# Reading an antibody interface on 4a-hydroxytetrahydrobiopterin dehydratase

The target is 4a-hydroxytetrahydrobiopterin dehydratase from Piscirickettsiaceae, possibly a single domain of it. The site is a helical surface of hydrophobic and charged residues, with a neighbouring strand and loops.

Target sequence: MNERWKLKKKPASLEARFEFNDFEKLRAFLDELAEQADLLDHHPNISFGRGHASVIIYSNSEELTEIDYALAKGIDEGFHRVTAYLQGSES

Starting antibody Fv: VH: QVQLVQSGAEVKKPGASVKVSCKASGYIRTIRGLNWMRQAPGQGLEWMGWIHIHFGLKTYADKFQGRVTFTLDTSISTAYMELSRLRSDDTAVYYCARVKRSKNNGASDYWGQGTLVTVSS VL: DVVMTQSPLSLPVTLGQPASISCRSSQSLLSIDGKNYLHWYLQKPGQSPQLLIYLGSNRFSGVPDRFSGSGSGTDFTLKISRVEAEDVGVYYCMQTLHIPSTFGQGTKLEIK

A model of the two together, with the target as the first chain:
Amino acid sequence: MNERWKLKKKPASLEARFEFNDFEKLRAFLDELAEQADLLDHHPNISFGRGHASVIIYSNSEELTEIDYALAKGIDEGFHRVTAYLQGSES
Amino acid sequence: QVQLVQSGAEVKKPGASVKVSCKASGYIRTIRGLNWMRQAPGQGLEWMGWIHIHFGLKTYADKFQGRVTFTLDTSISTAYMELSRLRSDDTAVYYCARVKRSKNNGASDYWGQGTLVTVSS
Amino acid sequence: DVVMTQSPLSLPVTLGQPASISCRSSQSLLSIDGKNYLHWYLQKPGQSPQLLIYLGSNRFSGVPDRFSGSGSGTDFTLKISRVEAEDVGVYYCMQTLHIPSTFGQGTKLEIK
């Protein structure tokens, strides 16, 4: 799990903030998030501004579980796919 | 294919509100976002904002902030645009258009047929 | 707001001749991903806009190869190699990199 995720208690949750250079990347990230949420049937809470998204994954139980961490990992991978262009991505 | 079918033309008085519907059919799973645009008679196109289908997150152009609301009814695959406190210069054809899920394509590729809203005093 | 300036605004063209439409943006449309978030639409009389070119130079599905887009950053061009009667309408450029998304004023293409 990436260090951006902060573990919270009461309620058990994972919280992270993602930064973007432009709206198109933010839009693409939301699409990746939706894909991961649908895949795992686990849906985060999201708020956003023009250059950032704040994501909160609430556990369905009193403690964080495997599905919470799996969603966080899937979101991190989606963020990487959206921003990989910045590294001169190969075609 | 995706089809976007909008509600019929409306005539409104100044100060009223209008709610335009945009019903999706076909491969609706490819719809992750919708743009809303308008076009005053004889004028160009104007972007009003965008809504994310899955999360319901919205961005409104500043010009419409406080007067426009985008909503979804996913049970009937329908999006809505509501514009309140109508003025005569809100007379326009209103469009919804798909923003396809793709990290490499932000274009609106399929447009609804348009909804004429006439505001007359 | 990013201002999109099209020229010419009126474009009378003889059938079979080439046509060229310019679009300038007040800010760069080149994203850090190396793509230009500039799109071209045609609105035929009485119809909804239809996508012609996306991301500067990519033809949308079903668009004839006589249409081409070029340019980068702030200067973009739509070309029609040989104008046909069905090409009549208003052409718009649109940027989607900056909020709010914005359109050019439109270029009305007519057969003279």
């Amino acid at each position: 799990m990436n260090e951006r995720w902060k573990l919270k208690k009461k309620p058990a949750s994972l919280e992270a903030r993602f930064e973007f250079n432009d709206f198109e990347k933010l839009r693409a990230f939301l699409d990746e998030l939706a894909e991961q949420a649908d895949l795992l049937d686990h849906h985060p809470n999201i708020s956003f501004g023009r250059g950032h998204a704040s994501v909160i994954i609430y556990s369905n139980s009193e403690e964080l579980t495997e599905i919470d961490y799996a969603l966080a990992k899937g979101i991190d991978e989606g963020f990487h796919r959206v921003t990989a262009y910045l590294q001169g991505s190969e075609s | 294919q995706v089809q976007l079918v909008q509600s019929g033309a409306e005539v409104k008085k100044p100060g009223a509100s209008v709610k335009v519907s945009c019903k999706a059919s076909g491969y609706i799973r490819t719809i992750r976002g919708l743009n809303w645009m308008r076009q005053a008679p004889g004028q160009g196109l104007e972007w009003m904002g965008w809504i994310h289908i899955h999360f319901g997150l919205k961005t409104y152009a500043d010009k419409f902030q406080g007067r426009v609301t985008f909503t979804l009814d996913t049970s009937i695959s329908t999006a809505y645009m509501e514009l309140s406190r109508l003025r005569s210069d809100d007379t326009a054809v209103y469009y919804c258009a798909r923003v396809k899920r793709s990290k490499n394509n932000g274009a609106s590729d399929y447009w609804g047929q348009g909804t004429l809203v006439t505001v007359s005093s | 707001d990013v201002v999109m300036t099209q020229s010419p605004l009126s474009l009378p063209v003889t059938l079979g001749q080439p046509a060229s439409i310019s679009c300038r943006s007040s800010q760069s449309l080149l994203s850090i991903d190396g793509k230009n978030y500039l799109h071209w639409y045609l609105q035929k009389p009485g119809q909804s806009p239809q996508l012609l070119i996306y991301l500067g130079s990519n033809r949308f599905s079903g668009v004839p190869d006589r249409f081409s887009g070029s340019g980068s950053g702030t200067d973009f061009t739509l070309k029609i190699s040989r104008v046909e009667a069905e090409d009549v309408g208003v052409y718009y450029c649109m940027q989607t990199l900056h909020i709010p998304s914005t359109f050019g004023q439109g270029t009305k293409l007519e057969i003279k």

Every structure and change in binding here is computed, and none is measured. Numbering is sequential along each chain. Antibody residues are marked heavy-chain or light-chain, and unmarked residues belong to the target.

## Trial 1: light-chain I32S

Light-chain Ile32, in CDR-L1, rests against Asn21 and Leu86. If we can afford only variants that improve binding, does I32S qualify?

Prediction: It doesn't; binding goes down. No reliable pose emerges, but in this setting serine probably cannot replace the hydrophobic contact. The start remains the running best.

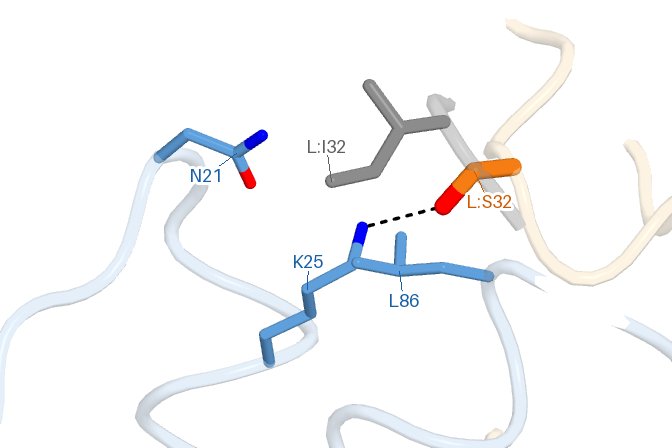
Light-chain I32S near Asn21, Lys25 and Leu86, with the old side chain gray, the new one orange and target residues blue. Throughout, dashed lines are the polar contacts of just the one model drawn; the description keeps to bonds found in a majority of the models.

## Trial 2: heavy-chain W50A, light-chain K35V

Heavy-chain Trp50, in CDR-H2, covers Phe23, Arg27 and Leu30, while light-chain Lys35 grazes Tyr85. Suppose they become alanine and valine. What happens to binding?

Prediction: It probably weakens greatly. The pose is uncertain. Losing the broad indole ring is the likelier cause, though the substitutions are not separated.

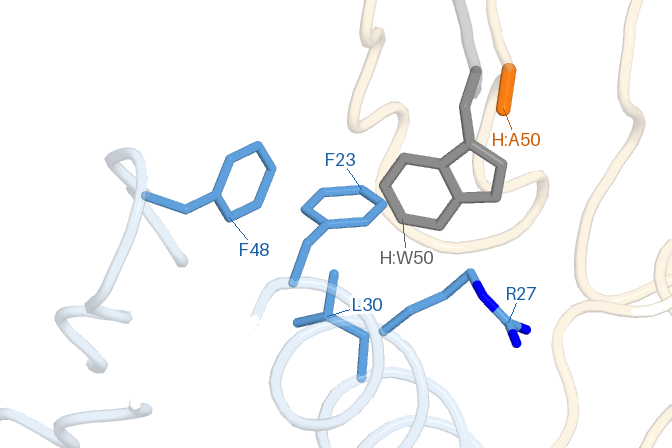
Heavy-chain W50A near Phe23, Arg27, Leu30 and Phe48.

## Trial 3: heavy-chain F55Y and L57K

In CDR-H2, heavy-chain Phe55 meets Leu30, Leu33, Ala34 and Ile46, and heavy-chain Leu57 meets Leu30, Ile46 and Phe48. Do tyrosine and lysine weaken the interaction?

Prediction: Yes, severely. The antibody cannot be placed reliably. A hydroxyl and a charge are both plausibly costly to bury in this hydrophobic patch between helix and strand.

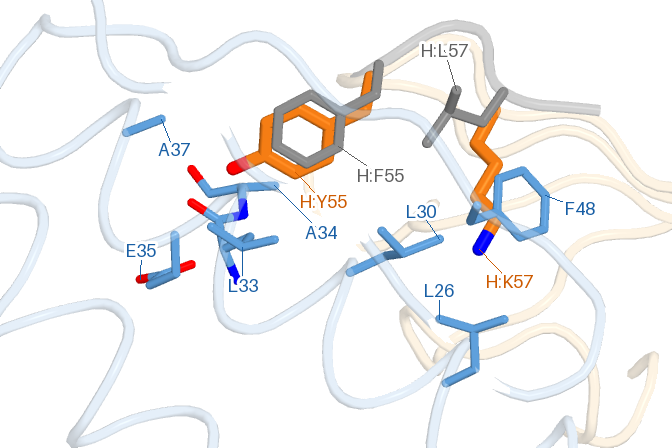
Heavy-chain F55Y and L57K, laid onto the earlier pose, near Leu30, Leu33, Ala34 and Phe48.

## Trial 4: heavy-chain R101K, light-chain T96Y

Heavy-chain Arg101, in CDR-H3, forms a salt bridge with Glu35, and light-chain Thr96 brushes Glu24. With lysine and tyrosine there, does the antibody hold on as well?

Prediction: No, it holds on less well. The new contacts are uncertain. Lysine keeps the charge but may lack the reach, or tyrosine may crowd its neighbours.

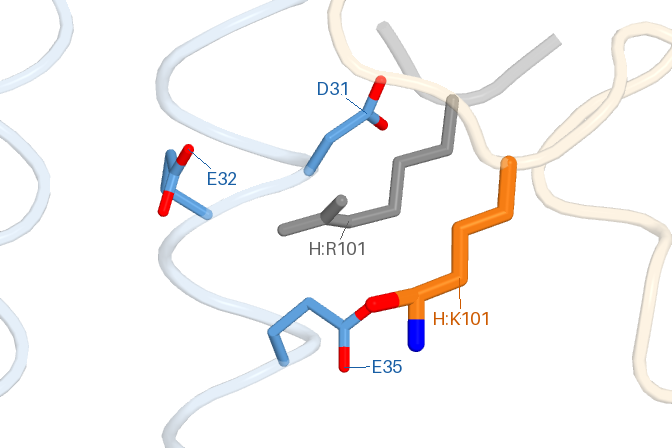
Heavy-chain R101K near Asp31, Glu32 and Glu35.

## Trial 5: heavy-chain S102V, light-chain S31T

Heavy-chain Ser102 just reaches Asp31, and light-chain Ser31 hydrogen-bonds to Asp22. Do valine and threonine earn a place in our budget?

Prediction: They don't; binding falls sharply. Without a dependable pose, we can only suspect that a branched side chain fits poorly at one or both positions.

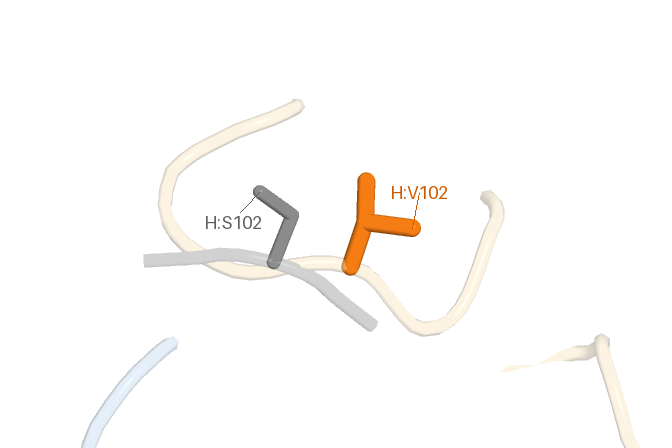
Heavy-chain S102V, with no target residue close enough to draw.

## Trial 6: heavy-chain R32M and L57W

Heavy-chain Arg32, in CDR-H1, lies against Asp31 and pairs with Glu35. Heavy-chain Leu57 sits on the hydrophobic patch. What if they become methionine and tryptophan?

Prediction: Binding probably weakens. The geometry is unresolved, but methionine cannot form the salt bridge, and tryptophan may be too bulky.

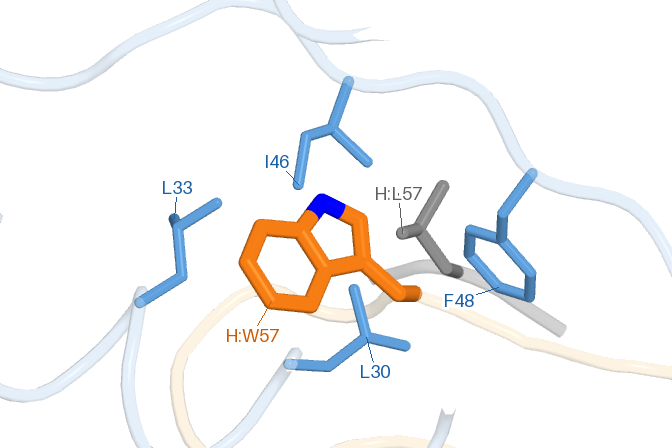
Heavy-chain L57W near Leu30, Leu33, Ile46 and Phe48.

## Trial 7: heavy-chain N105S

Heavy-chain Asn105, in CDR-H3, makes only glancing contact with Glu24. Does the smaller serine weaken the interaction?

Prediction: No, the interaction tightens greatly. Serine also only skims Glu24, and a backbone hydrogen bond between light-chain Ile99 and Arg50 disappears, so the contacts do not explain the gain. N105S is carried into the running best.

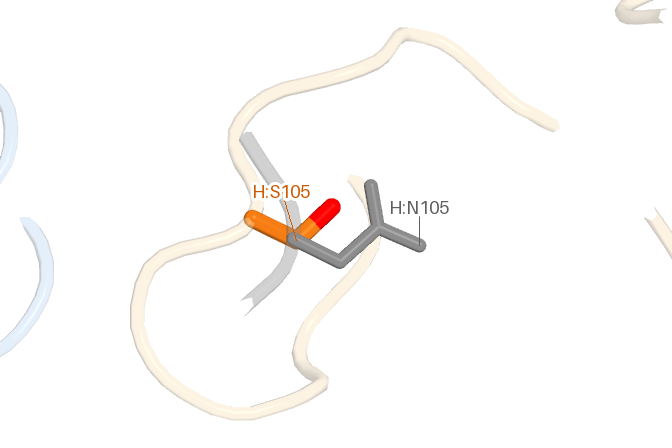
Heavy-chain N105S, with no target residue close enough to draw.

## Trial 8: heavy-chain F55I and T59Y

Heavy-chain Phe55 now touches Pro44 along with its earlier partners, and heavy-chain Thr59 grazes Phe23 and Phe48. With isoleucine and tyrosine, is the grip as good as before?

Prediction: No, it is far weaker. Tyrosine lies against Phe48 and hydrogen-bonds to Arg50, but isoleucine misses Leu33 and Pro44, and hydrogen bonds to His43 and Lys25 vanish elsewhere. These losses may outweigh the additions.

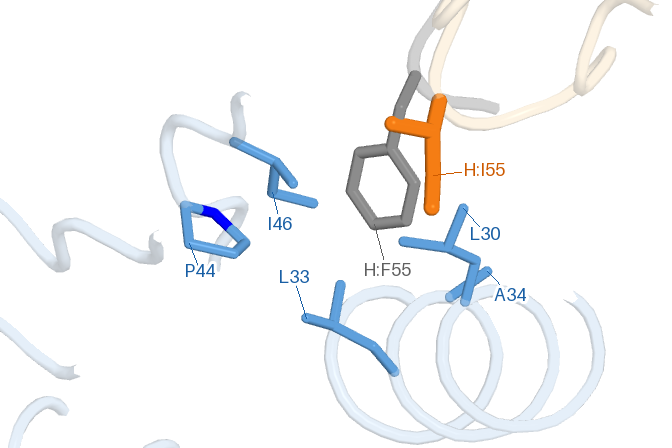
Heavy-chain F55I near Leu30, Leu33, Ala34, Pro44 and Ile46.

## Trial 9: heavy-chain L57I, light-chain L97V

Heavy-chain Leu57 contacts Leu30, Ile46 and Phe48, and light-chain Leu97, in CDR-L3, contacts Asp22. Do these conservative substitutions qualify as an improvement?

Prediction: They don't; binding drops steeply. Both residues keep their partners, and valine adds a backbone hydrogen bond with Phe23. Elsewhere, a salt bridge to Asp38 and the His43 hydrogen bond are lost, suggesting that altered branching shifts how the antibody sits.

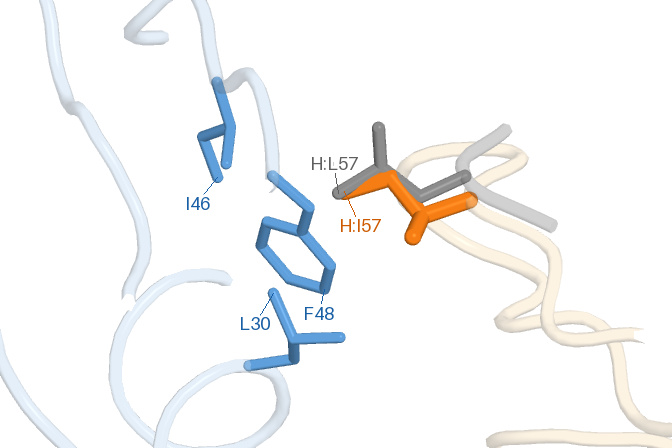
Heavy-chain L57I near Leu30, Ile46 and Phe48.

## Trial 10: heavy-chain H54T and V99Y

Heavy-chain His54 touches Ala34 and supplies the hydrogen bond to His43, while heavy-chain Val99 leans on Arg27. Suppose we introduce threonine and tyrosine. What follows?

Prediction: Binding likely weakens. Tyrosine adds a hydrogen bond to Asp31, but threonine loses His43, and heavy-chain Phe55 leaves Leu30. The trade appears unfavorable.

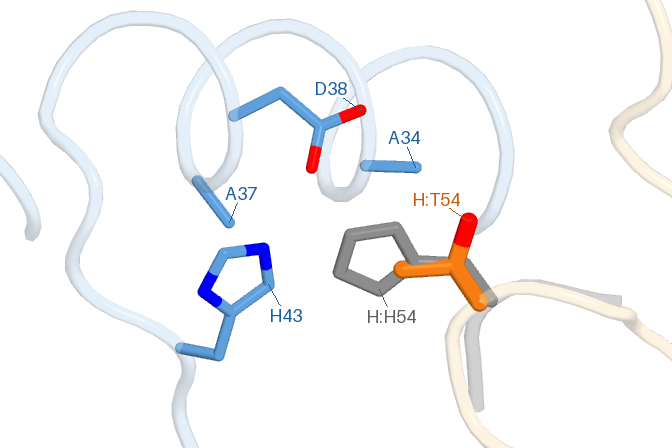
Heavy-chain H54T near Ala34, Ala37, Asp38 and His43.

## Trial 11: heavy-chain H52Y and G106R

Heavy-chain His52 rests on Leu30 and hydrogen-bonds to Asp31. Heavy-chain Gly106 skims Glu24 and Arg27. Do tyrosine and arginine loosen the interaction?

Prediction: Yes, by a wide margin. No trustworthy pose results. Both substitutions add bulk, so crowding is a reasonable guess.

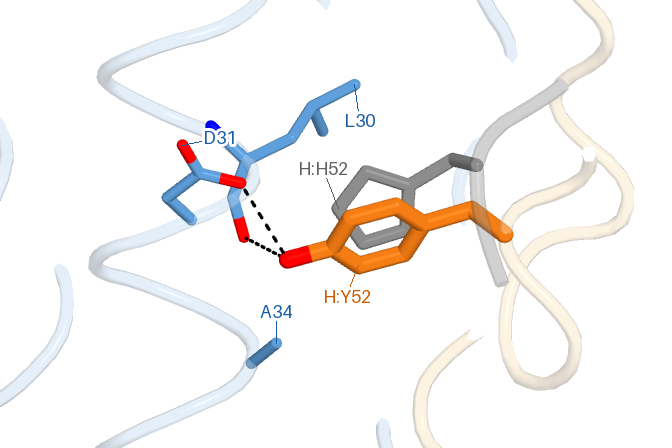
Heavy-chain H52Y near Leu30, Asp31 and Ala34.

## Trial 12: light-chain I32S

In the running best, light-chain Ile32 touches Tyr85 as well as Asn21 and Leu86. Does the serine variant hold on as well here?

Prediction: No, much less well. Serine keeps Leu86 and hydrogen-bonds to Lys25, but gives up Asn21 and Tyr85. Heavy-chain contacts also rearrange, so the isoleucine may help steady this particular pose.

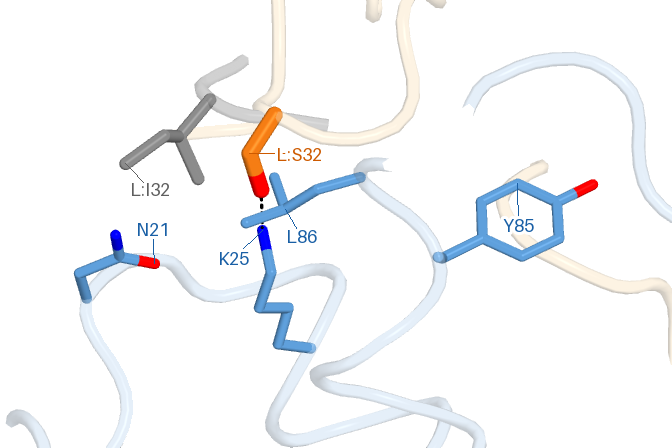
Light-chain I32S near Asn21, Lys25, Tyr85 and Leu86.

## Trial 13: light-chain I32S and I99S

Light-chain Ile32 has those same partners, and light-chain Ile99, in CDR-L3, lies against Phe23. Is serine at both positions worth our budget?

Prediction: It isn't; binding goes far down. Light-chain Ser32 trades its packing for a hydrogen bond to Lys25, while light-chain Ser99 still meets Phe23. Reduced hydrophobic contact may contribute.

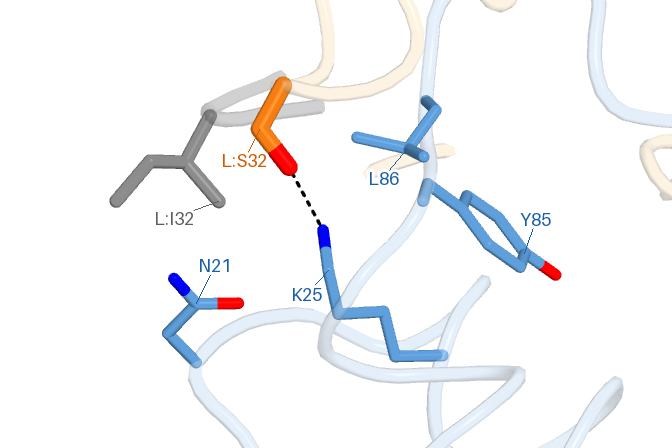
Light-chain I32S near Asn21, Lys25, Tyr85 and Leu86.

## Trial 14: heavy-chain K100M, light-chain S101L

Neither heavy-chain Lys100, in CDR-H3, nor light-chain Ser101, in CDR-L3, touches the target consistently. What would methionine and leucine do to binding?

Prediction: It would likely improve. Leucine reaches Phe23, plausibly giving the ring a better hydrophobic partner. Methionine makes no lasting contact, though it could help indirectly. Both join the running best.

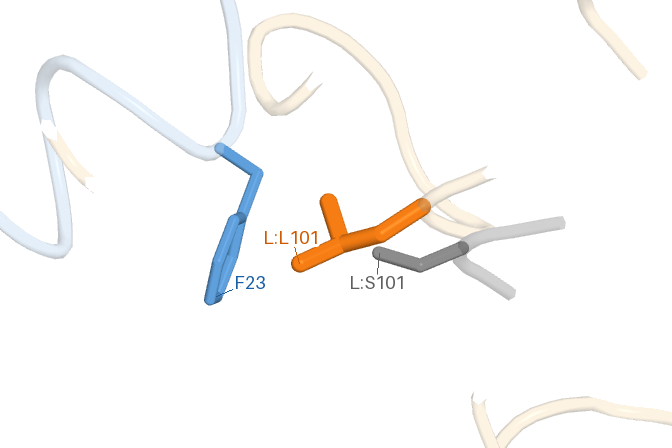
Light-chain S101L near Phe23.

## Trial 15: light-chain I32S and I99A

Light-chain Ile32 now only brushes Asn21, Thr83, Tyr85 and Leu86, while light-chain Ile99 remains on Phe23. Do serine and alanine weaken the interaction?

Prediction: No, it tightens. Serine grazes Tyr85, alanine keeps Phe23, and light-chain Asp33 gains a backbone hydrogen bond with Leu86. With its packing already loose, light-chain Ile32 may be cheaper to lose than before, although neither substitution can be credited alone. Both are carried forward.

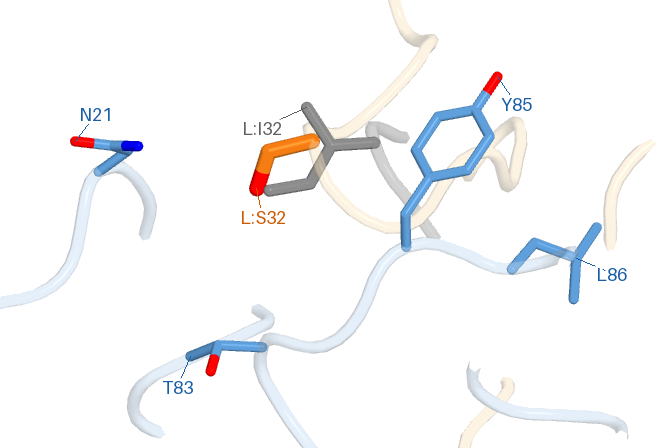
Light-chain I32S near Asn21, Thr83, Tyr85 and Leu86.

## Trial 16: heavy-chain W50S, light-chain L97E

Heavy-chain Trp50 still covers Phe23, Arg27 and Leu30. Light-chain Leu97 touches Asp22 and forms backbone hydrogen bonds with Phe23 and Glu24. With serine and glutamate, does the antibody keep its hold?

Prediction: No, it holds on far less well. The pose is unreliable. Removing the ring may leave a cavity, and Asp22 and Glu24 may repel the glutamate.

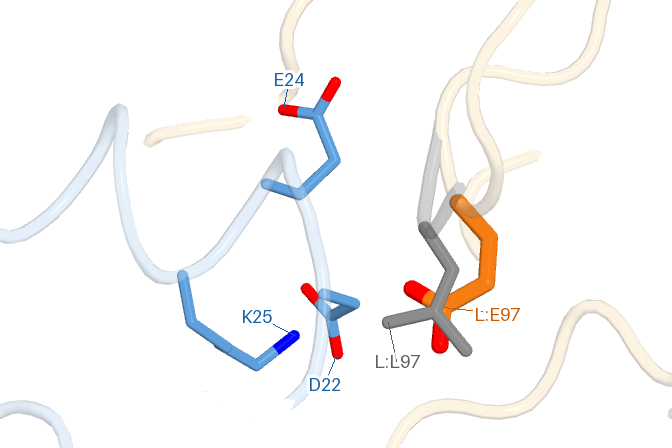
Light-chain L97E near Asp22, Glu24 and Lys25.

## Trial 17: heavy-chain F55V

Heavy-chain Phe55 spans Leu30, Leu33, Ala34 and Ile46. If we pay only for better binding, does valine qualify?

Prediction: It doesn't; binding falls greatly. Valine retains only Ile46, and polar links to His43 and Lys25 are lost elsewhere. This lone substitution suggests that the position needs the ring's reach as well as its hydrophobicity.

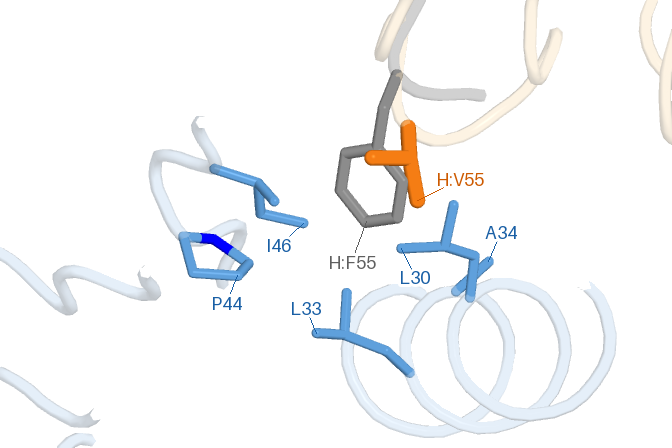
Heavy-chain F55V near Leu30, Leu33, Ala34, Pro44 and Ile46.

## What the target asks of a binder

The best design comes from trial 15 and is predicted to bind far better than the start. It carries heavy-chain K100M and N105S with light-chain I32S, I99A and S101L.

Final sequence: VH: QVQLVQSGAEVKKPGASVKVSCKASGYIRTIRGLNWMRQAPGQGLEWMGWIHIHFGLKTYADKFQGRVTFTLDTSISTAYMELSRLRSDDTAVYYCARVMRSKNSGASDYWGQGTLVTVSS VL: DVVMTQSPLSLPVTLGQPASISCRSSQSLLSSDGKNYLHWYLQKPGQSPQLLIYLGSNRFSGVPDRFSGSGSGTDFTLKISRVEAEDVGVYYCMQTLHAPLTFGQGTKLEIK

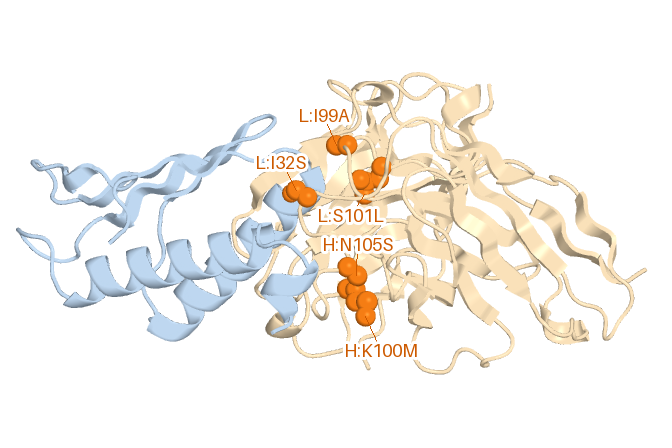
The final complex, with the target pale blue, the antibody pale orange and side chains that differ from the start as orange spheres.

The predictions favor a closely fitted hydrophobic centre: a broad aromatic at heavy-chain 50 over Phe23, Arg27 and Leu30, with phenylalanine at heavy-chain 55 and leucine at heavy-chain 57 bridging helix and strand. Light-chain Ala99 and Leu101 provide further nonpolar contact with Phe23.

Around that centre, they favor complementary polar partners. Heavy-chain Arg32 and Arg101 pair with the acidic helix, heavy-chain His52 and His54 hydrogen-bond to Asp31 and His43, and light-chain Asp33 and Tyr37 engage Lys25. Light-chain Leu97 contributes backbone hydrogen bonds. Serine is strongly favored over asparagine at heavy-chain 105, for reasons the contacts leave open.

The predictions disfavor variants that shrink the central aromatics, put charge on the hydrophobic patch or place an acid beside Asp22, although most of that evidence comes from paired substitutions. At light-chain 32, the preferred side chain appears to depend on the rest of the design, so it needs judging afresh in each background.